Client: A phenylalanine lies on an exposed strand edge of my target, a MaoC family dehydratase, where a binder can pair with its backbone.

The target sequence is: MPPDAQSLGPFRLRVDPAQAEAYSRETGGDGSSVPLSFPAVWLTDATLFDPVRALCAALDVVPVQESQSFSYETPLVAGESYDVSVAMRREETPPRLVIDAIIATPGGASVATSETMLRLVPRTGFGGAS

My starting 72-residue minibinder is: SKLERLLREMLELMEEIRGELEPKKRLSEEDPNVFRMVPGKPDLSTPRGRQIQKHEEKNEKPFAKMALAILN

Predicted starting complex, target first:
Amino acid sequence: MPPDAQSLGPFRLRVDPAQAEAYSRETGGDGSSVPLSFPAVWLTDATLFDPVRALCAALDVVPVQESQSFSYETPLVAGESYDVSVAMRREETPPRLVIDAIIATPGGASVATSETMLRLVPRTGFGGAS
Amino acid sequence: SKLERLLREMLELMEEIRGELEPKKRLSEEDPNVFRMVPGKPDLSTPRGRQIQKHEEKNEKPFAKMALAILN
């Protein structure tokens, strides 16, 4: 077990075909395949993002996305469901919240991983406070 | 308005932080199995770069709005 990583899930999440088609067309595709960055839809959905929001509120920080990556063994398939496990950990220098997602088939086969790096900026850096 | 100023400050800070970062442990940008949105300006002369820009536009503003809600 990784030390002190906060874990969420696994969540059984489906690639909604209409959502994937819309995402594809909004991001430069033709709507015929699931874009490689599609899981960002799951990770930024209010339900899955609420733990991040709560943590940032408690620490009086705002999250600023530095990077996000997706690495695939096999493509996502529209209409299919996957088990998504999320691990969150903090870094201190500089302050970050690192979000790692593992996407697997229901049978346990690894499909993809994602890493999202959020810089945690003190709320006092906005609006003129020290 | 105050909310408009805070949103502008947030977007400027995001741009500043992302502009100051250098890619670390960067895998091949040409790997067809990897999609990576890293700090800096994407290369709009390539299809991958244009795709990256569109993904950033779709995802960046919702993050900024959520961050602004935390500030209020």

Consultant: That is target F70. The binder lays a short strand beside it and rests two helices on the nearby surface. None of these binders has been made or assayed; structures and outcomes alike are computed.

Client: In the first trial, how does the binder substitution K58Q alter recognition of the target?

Consultant: Predicted recognition is about the same. In the second helix, lysine forms a salt bridge with target E26 and touches Y23. Glutamine hydrogen-bonds to E26 and touches T27, apparently a fair exchange. The start remains the running best.

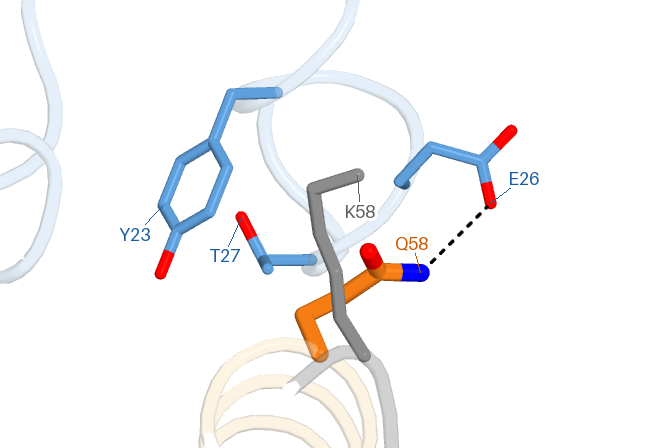
Binder K58Q beside target Y23, E26 and T27, with the old side chain gray, the new one orange and target residues blue. These views use one predicted model apiece and draw its polar contacts as dashes; the description keeps to bonds found in a majority of the models.

Client: Does N33F with V34S lose or gain affinity?

Consultant: Neither, by prediction. Binder position 33 keeps its backbone hydrogen bond to target Y72, which needs no particular side chain. Packing against Y72 goes, and serine in the binder's strand only grazes target S71, where valine rests against it. Neither substitution is kept.

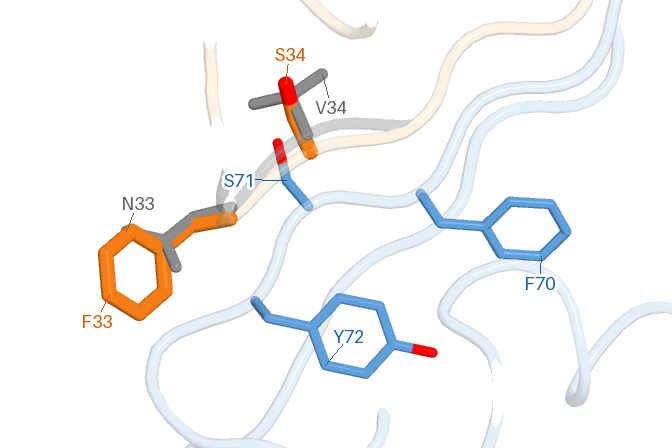
Binder N33F and V34S beside target F70, S71 and Y72.

Client: Gain, loss or no change from I70L?

Consultant: No real change is predicted, so isoleucine stays. Near the end of the second helix, leucine trades target R53 for C56, A57 and V62, while the backbone still bonds to R123.

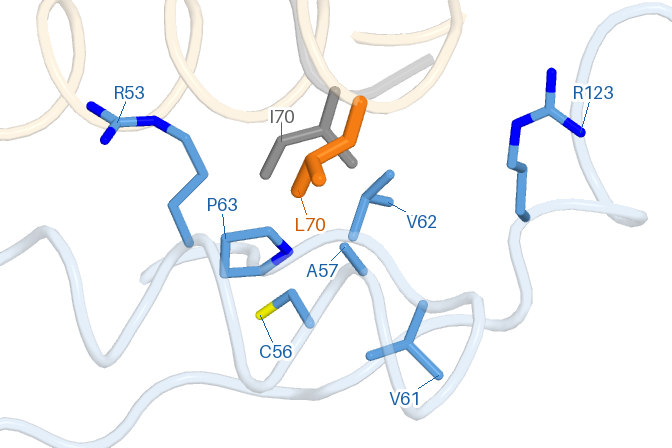
Binder I70L among target R53, C56, A57, V62 and R123.

Client: Is the F35G variant a weaker or stronger partner?

Consultant: Far weaker, the predictions say, and it is dropped. This strand phenylalanine lies against target L36, S37 and F70 and pairs with the F70 backbone. With glycine, no reliable binding arrangement emerges, probably because the ring's packing is gone and the strand is floppier.

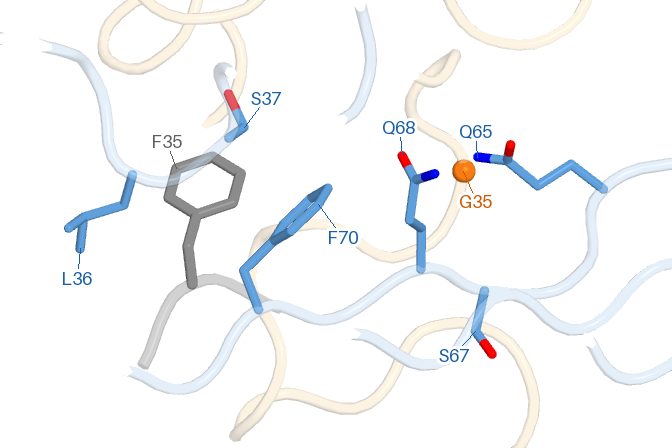
Binder F35G, laid onto the earlier design's pose, near target L36, S37 and F70.

Client: Should I prioritize L71W when choosing which binders to make?

Consultant: No particular reason; expected binding is similar, so leucine stays. At the second helix's tip, both residues touch target V62 and R123. Tryptophan adds D60 but gives up leucine's F126 contact and the backbone bond to R123.

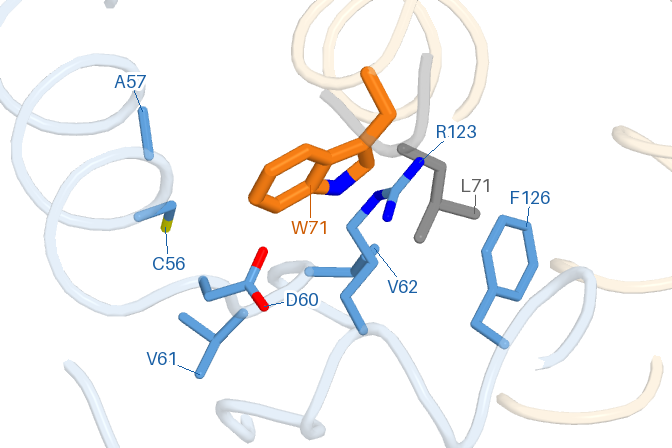
Binder L71W near target D60, V62, R123 and F126.

Client: What does F63M do to recognition?

Consultant: Modelled recognition hardly moves. In the second helix, phenylalanine meets target T44, F49 and L118, whereas methionine meets F49 and Q65. A flexible nonpolar chain seems adequate, but it is not adopted.

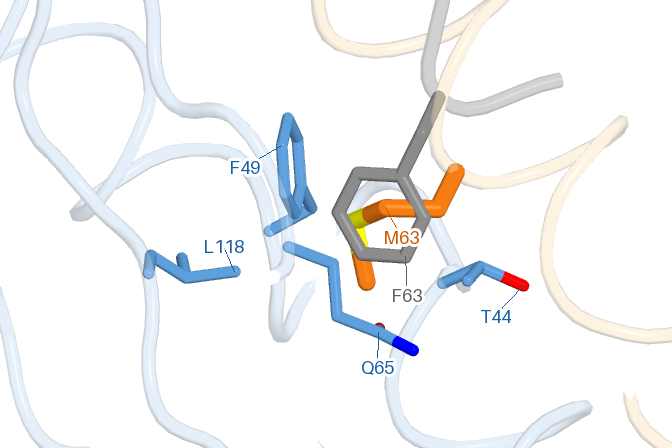
Binder F63M among target T44, F49, Q65 and L118.

Client: Does M10I with H55Q lose or gain affinity?

Consultant: It gains a great deal of predicted affinity and becomes the running best. In the first helix, isoleucine touches target F126 as methionine does. In the second, glutamine loses histidine's contact with target Y23 but keeps T27 and the S37 hydrogen bond, and adds a bond to the S37 backbone. Binder R18 also gains bonds to target Q65 and E66. The extra hydrogen bonding may explain the gain, though neither substitution is tried alone.

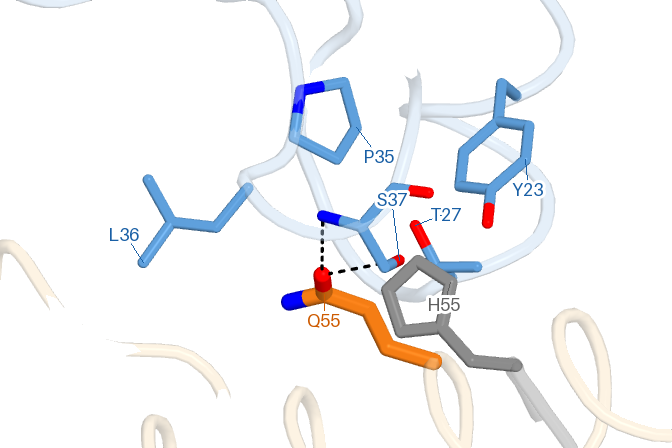
Binder H55Q beside target Y23, T27 and S37.

Client: Gain, loss or no change from L6F with F35S?

Consultant: A large predicted loss, with no dependable placement on the target, so both are discarded. Binder L6, in the first helix, has no steady contact, while F35 covers target L36, S37 and F70. Given the glycine result, losing that ring is the likelier cause.

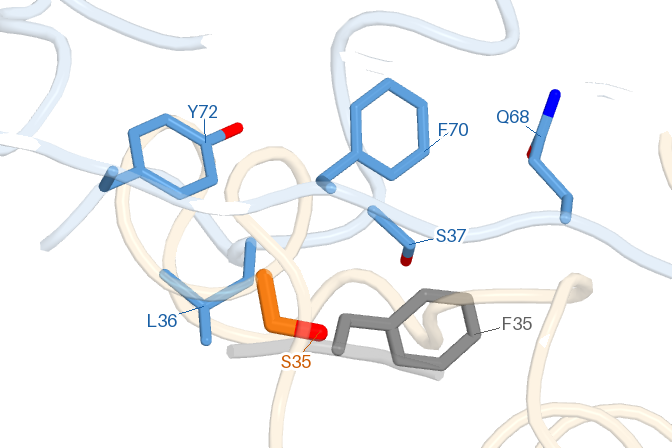
Binder F35S, laid onto the earlier design's pose, near target L36, S37 and F70.

Client: Does L6Q with L13R make a weaker or stronger partner?

Consultant: Neither, as modelled, and the running best stands. Binder position 6 still lacks a steady contact. Further along that helix, arginine keeps leucine's contacts with target V64, V121 and F126, presumably through its hydrocarbon stem, and bonds to the G125 backbone.

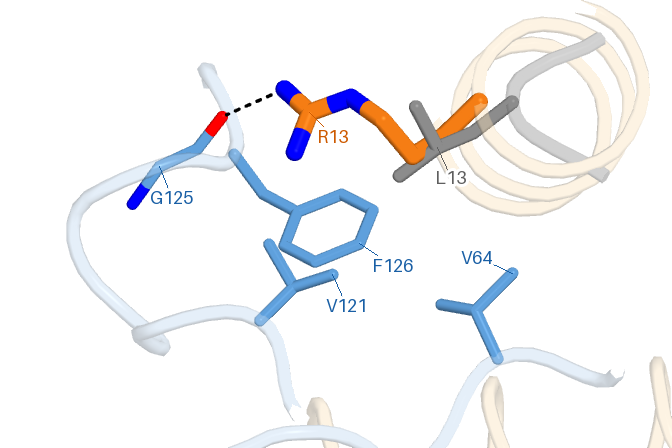
Binder L13R among target V64, V121, G125 and F126.

Client: Should I prioritize L6Q alone?

Consultant: No particular reason; computed binding is essentially unchanged. Leucine has no lasting contact and glutamine merely brushes target A129, so leucine stays.

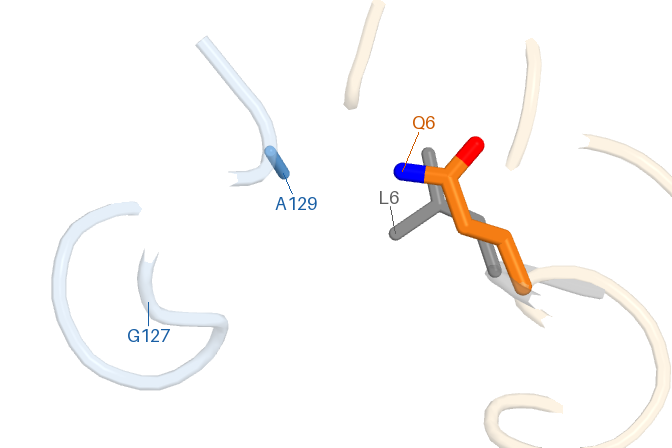
Binder L6Q near target G127 and A129.

Client: How do Q51N and Q55F together alter recognition?

Consultant: Predicted recognition worsens, so both second-helix glutamines stay. The shorter asparagine touches target G28 but no longer bonds to its backbone. Phenylalanine lies against target S37, A40 and F70 but cannot supply glutamine's hydrogen bonds to S37. Either polar loss could contribute.

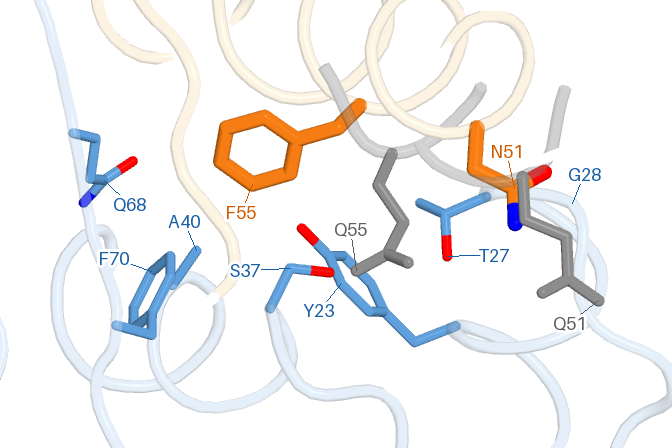
Binder Q51N and Q55F near target T27, G28, S37, A40 and F70.

Client: Does Q51S lose or gain affinity?

Consultant: Neither gain nor loss is expected, and it is not kept. Serine bonds to the backbone of target T27 instead of G28. The G28 bond thus looks replaceable, which hints that binder position 55 matters more in the previous trial.

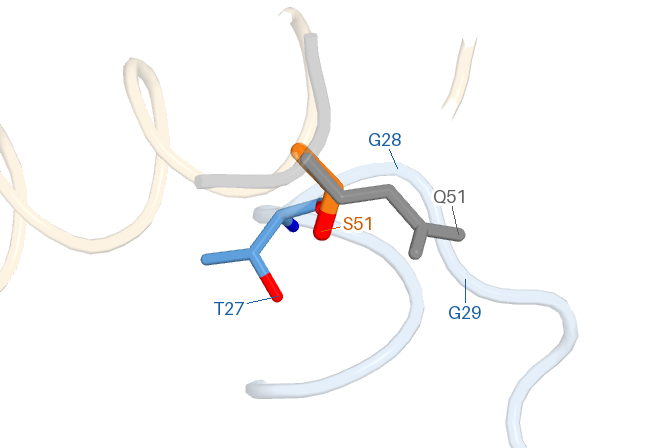
Binder Q51S beside target T27, G28 and G29.

Client: Gain, loss or no change from P62I?

Consultant: A large predicted gain, making this the running best. Proline touches target T44, whereas isoleucine settles against A40, and binder F63 and M66 now reach target L43. Isoleucine plausibly fits this nonpolar patch better. Removing proline may also steady the second helix by restoring a backbone hydrogen-bond donor.

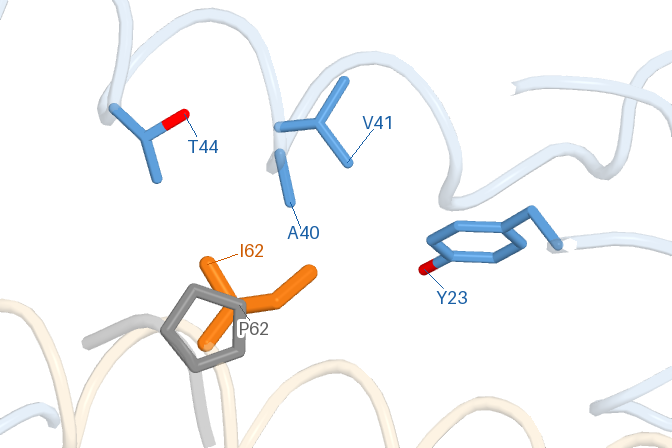
Binder P62I near target A40, V41 and T44.

Client: Is the variant with V34K and I70V a weaker or stronger partner?

Consultant: Weaker, by prediction, so neither carries forward. Lysine rests on target S71, which binder V34 only skims in the running best. The smaller valine at binder position 70 keeps target F49 and P63 but loses R53 and the backbone bond to R123. That may be the cost, although the pair leaves it unproven.

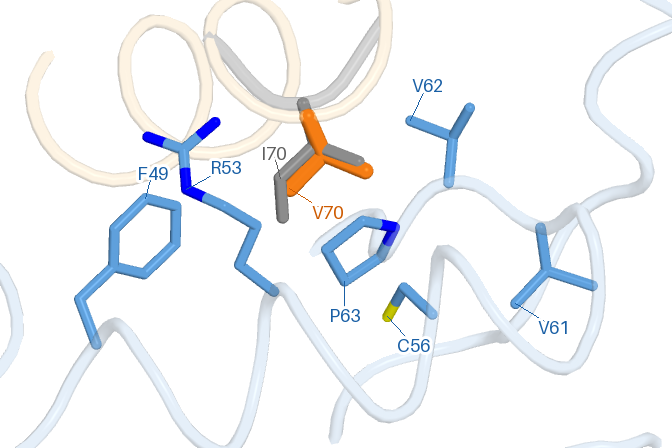
Binder I70V among target F49, R53 and P63.

Client: Should I prioritize E20W with K58W?

Consultant: No, deprioritize it; predicted binding falls. Binder E20, in the first helix, forms a salt bridge with target R119, as binder K58 does with target E26. The tryptophans touch the same partners but carry no charge. Since K58Q is tolerated in the starting design, the lost R119 bridge or tryptophan's bulk may matter more than the E26 bridge.

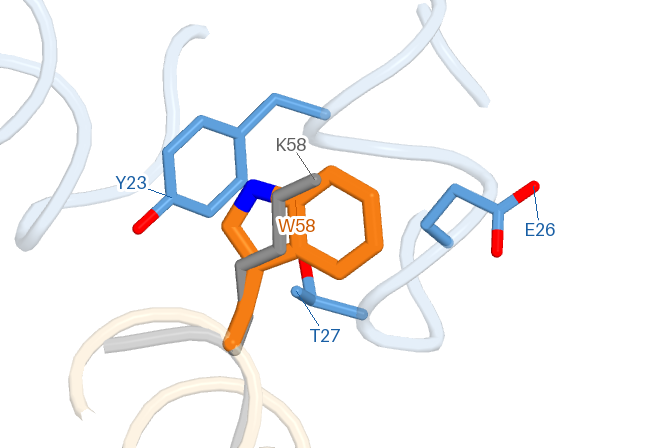
Binder K58W beside target Y23, E26 and T27.

Client: How does I70K alter recognition?

Consultant: Modelled recognition worsens sharply, so isoleucine stays. It nestles among target F49, R53 and P63, whereas the lysine variant finds no convincing fit. A positive charge is probably unwelcome in a largely nonpolar niche beside an arginine.

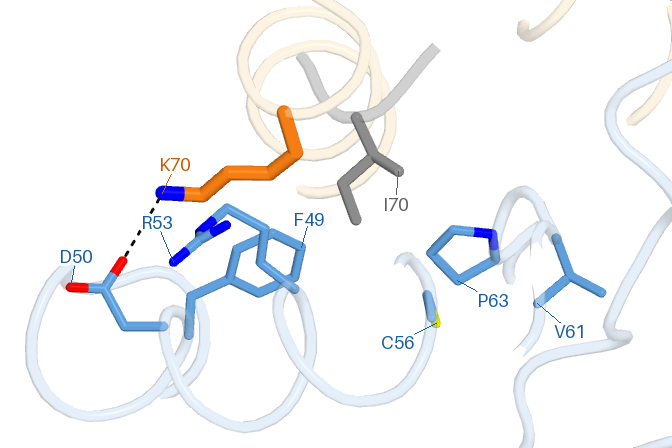
Binder I70K near target F49, R53 and P63.

Client: Does F63N lose or gain affinity relative to the running best?

Consultant: Neither, as computed, and it is not adopted. Phenylalanine spans target L43, Q65, Q68, T116 and L118, while asparagine retains only Q65, with a hydrogen bond. The contacts don't explain why shedding so much packing costs so little.

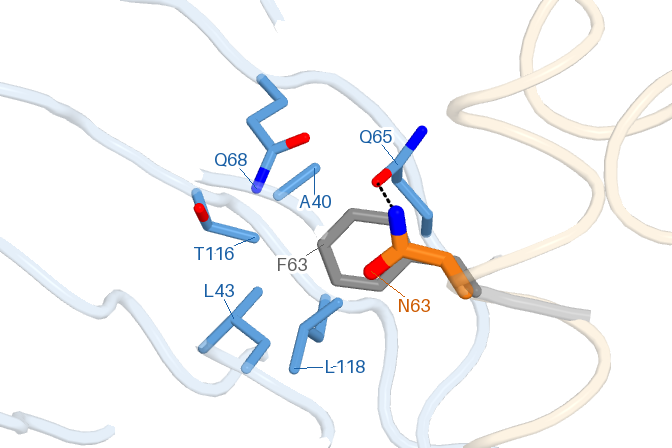
Binder F63N among target L43, Q65, Q68, T116 and L118.

Client: Which design comes out best overall?

Consultant: The one carrying M10I, H55Q and P62I, predicted to bind far better than the start, with a confidently modelled interface.

Its sequence is: SKLERLLREILELMEEIRGELEPKKRLSEEDPNVFRMVPGKPDLSTPRGRQIQKQEEKNEKIFAKMALAILN

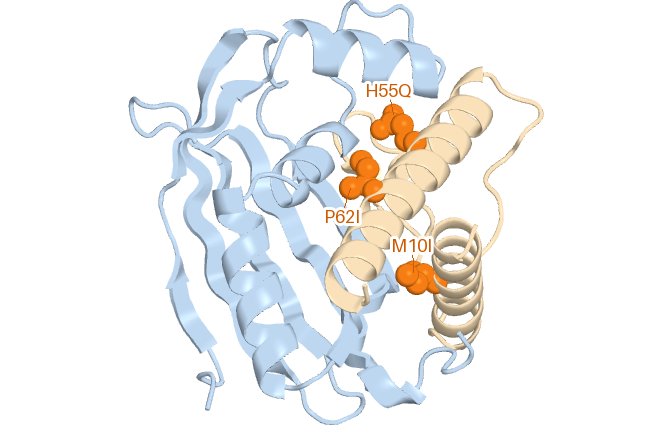
The whole final complex, target pale blue and binder pale orange, with the side chains changed by M10I, H55Q and P62I as orange spheres.

Client: So what does this target want from a binder?

Consultant: The predictions favor a strand that pairs with the backbone of target Q68, F70 and Y72, with binder F35 covering target L36, S37 and F70. In the second helix they favor isoleucine over proline at 62, against target A40, and a nonpolar residue the size of isoleucine or leucine at 70. They also favor glutamine at 55, bonded to target S37, together with isoleucine at 10, though those two share the credit.

The first helix offers nonpolar side chains to target V64, V121 and F126, and binder E20 and K58 meet opposite charges. Binder positions 6, 13, 33, 34, 51, 63 and 71 each tolerate some change without predicted benefit. The predictions argue most strongly against a tiny side chain at 35 or lysine at 70, and also against the pairs Q51N with Q55F, V34K with I70V, and E20W with K58W.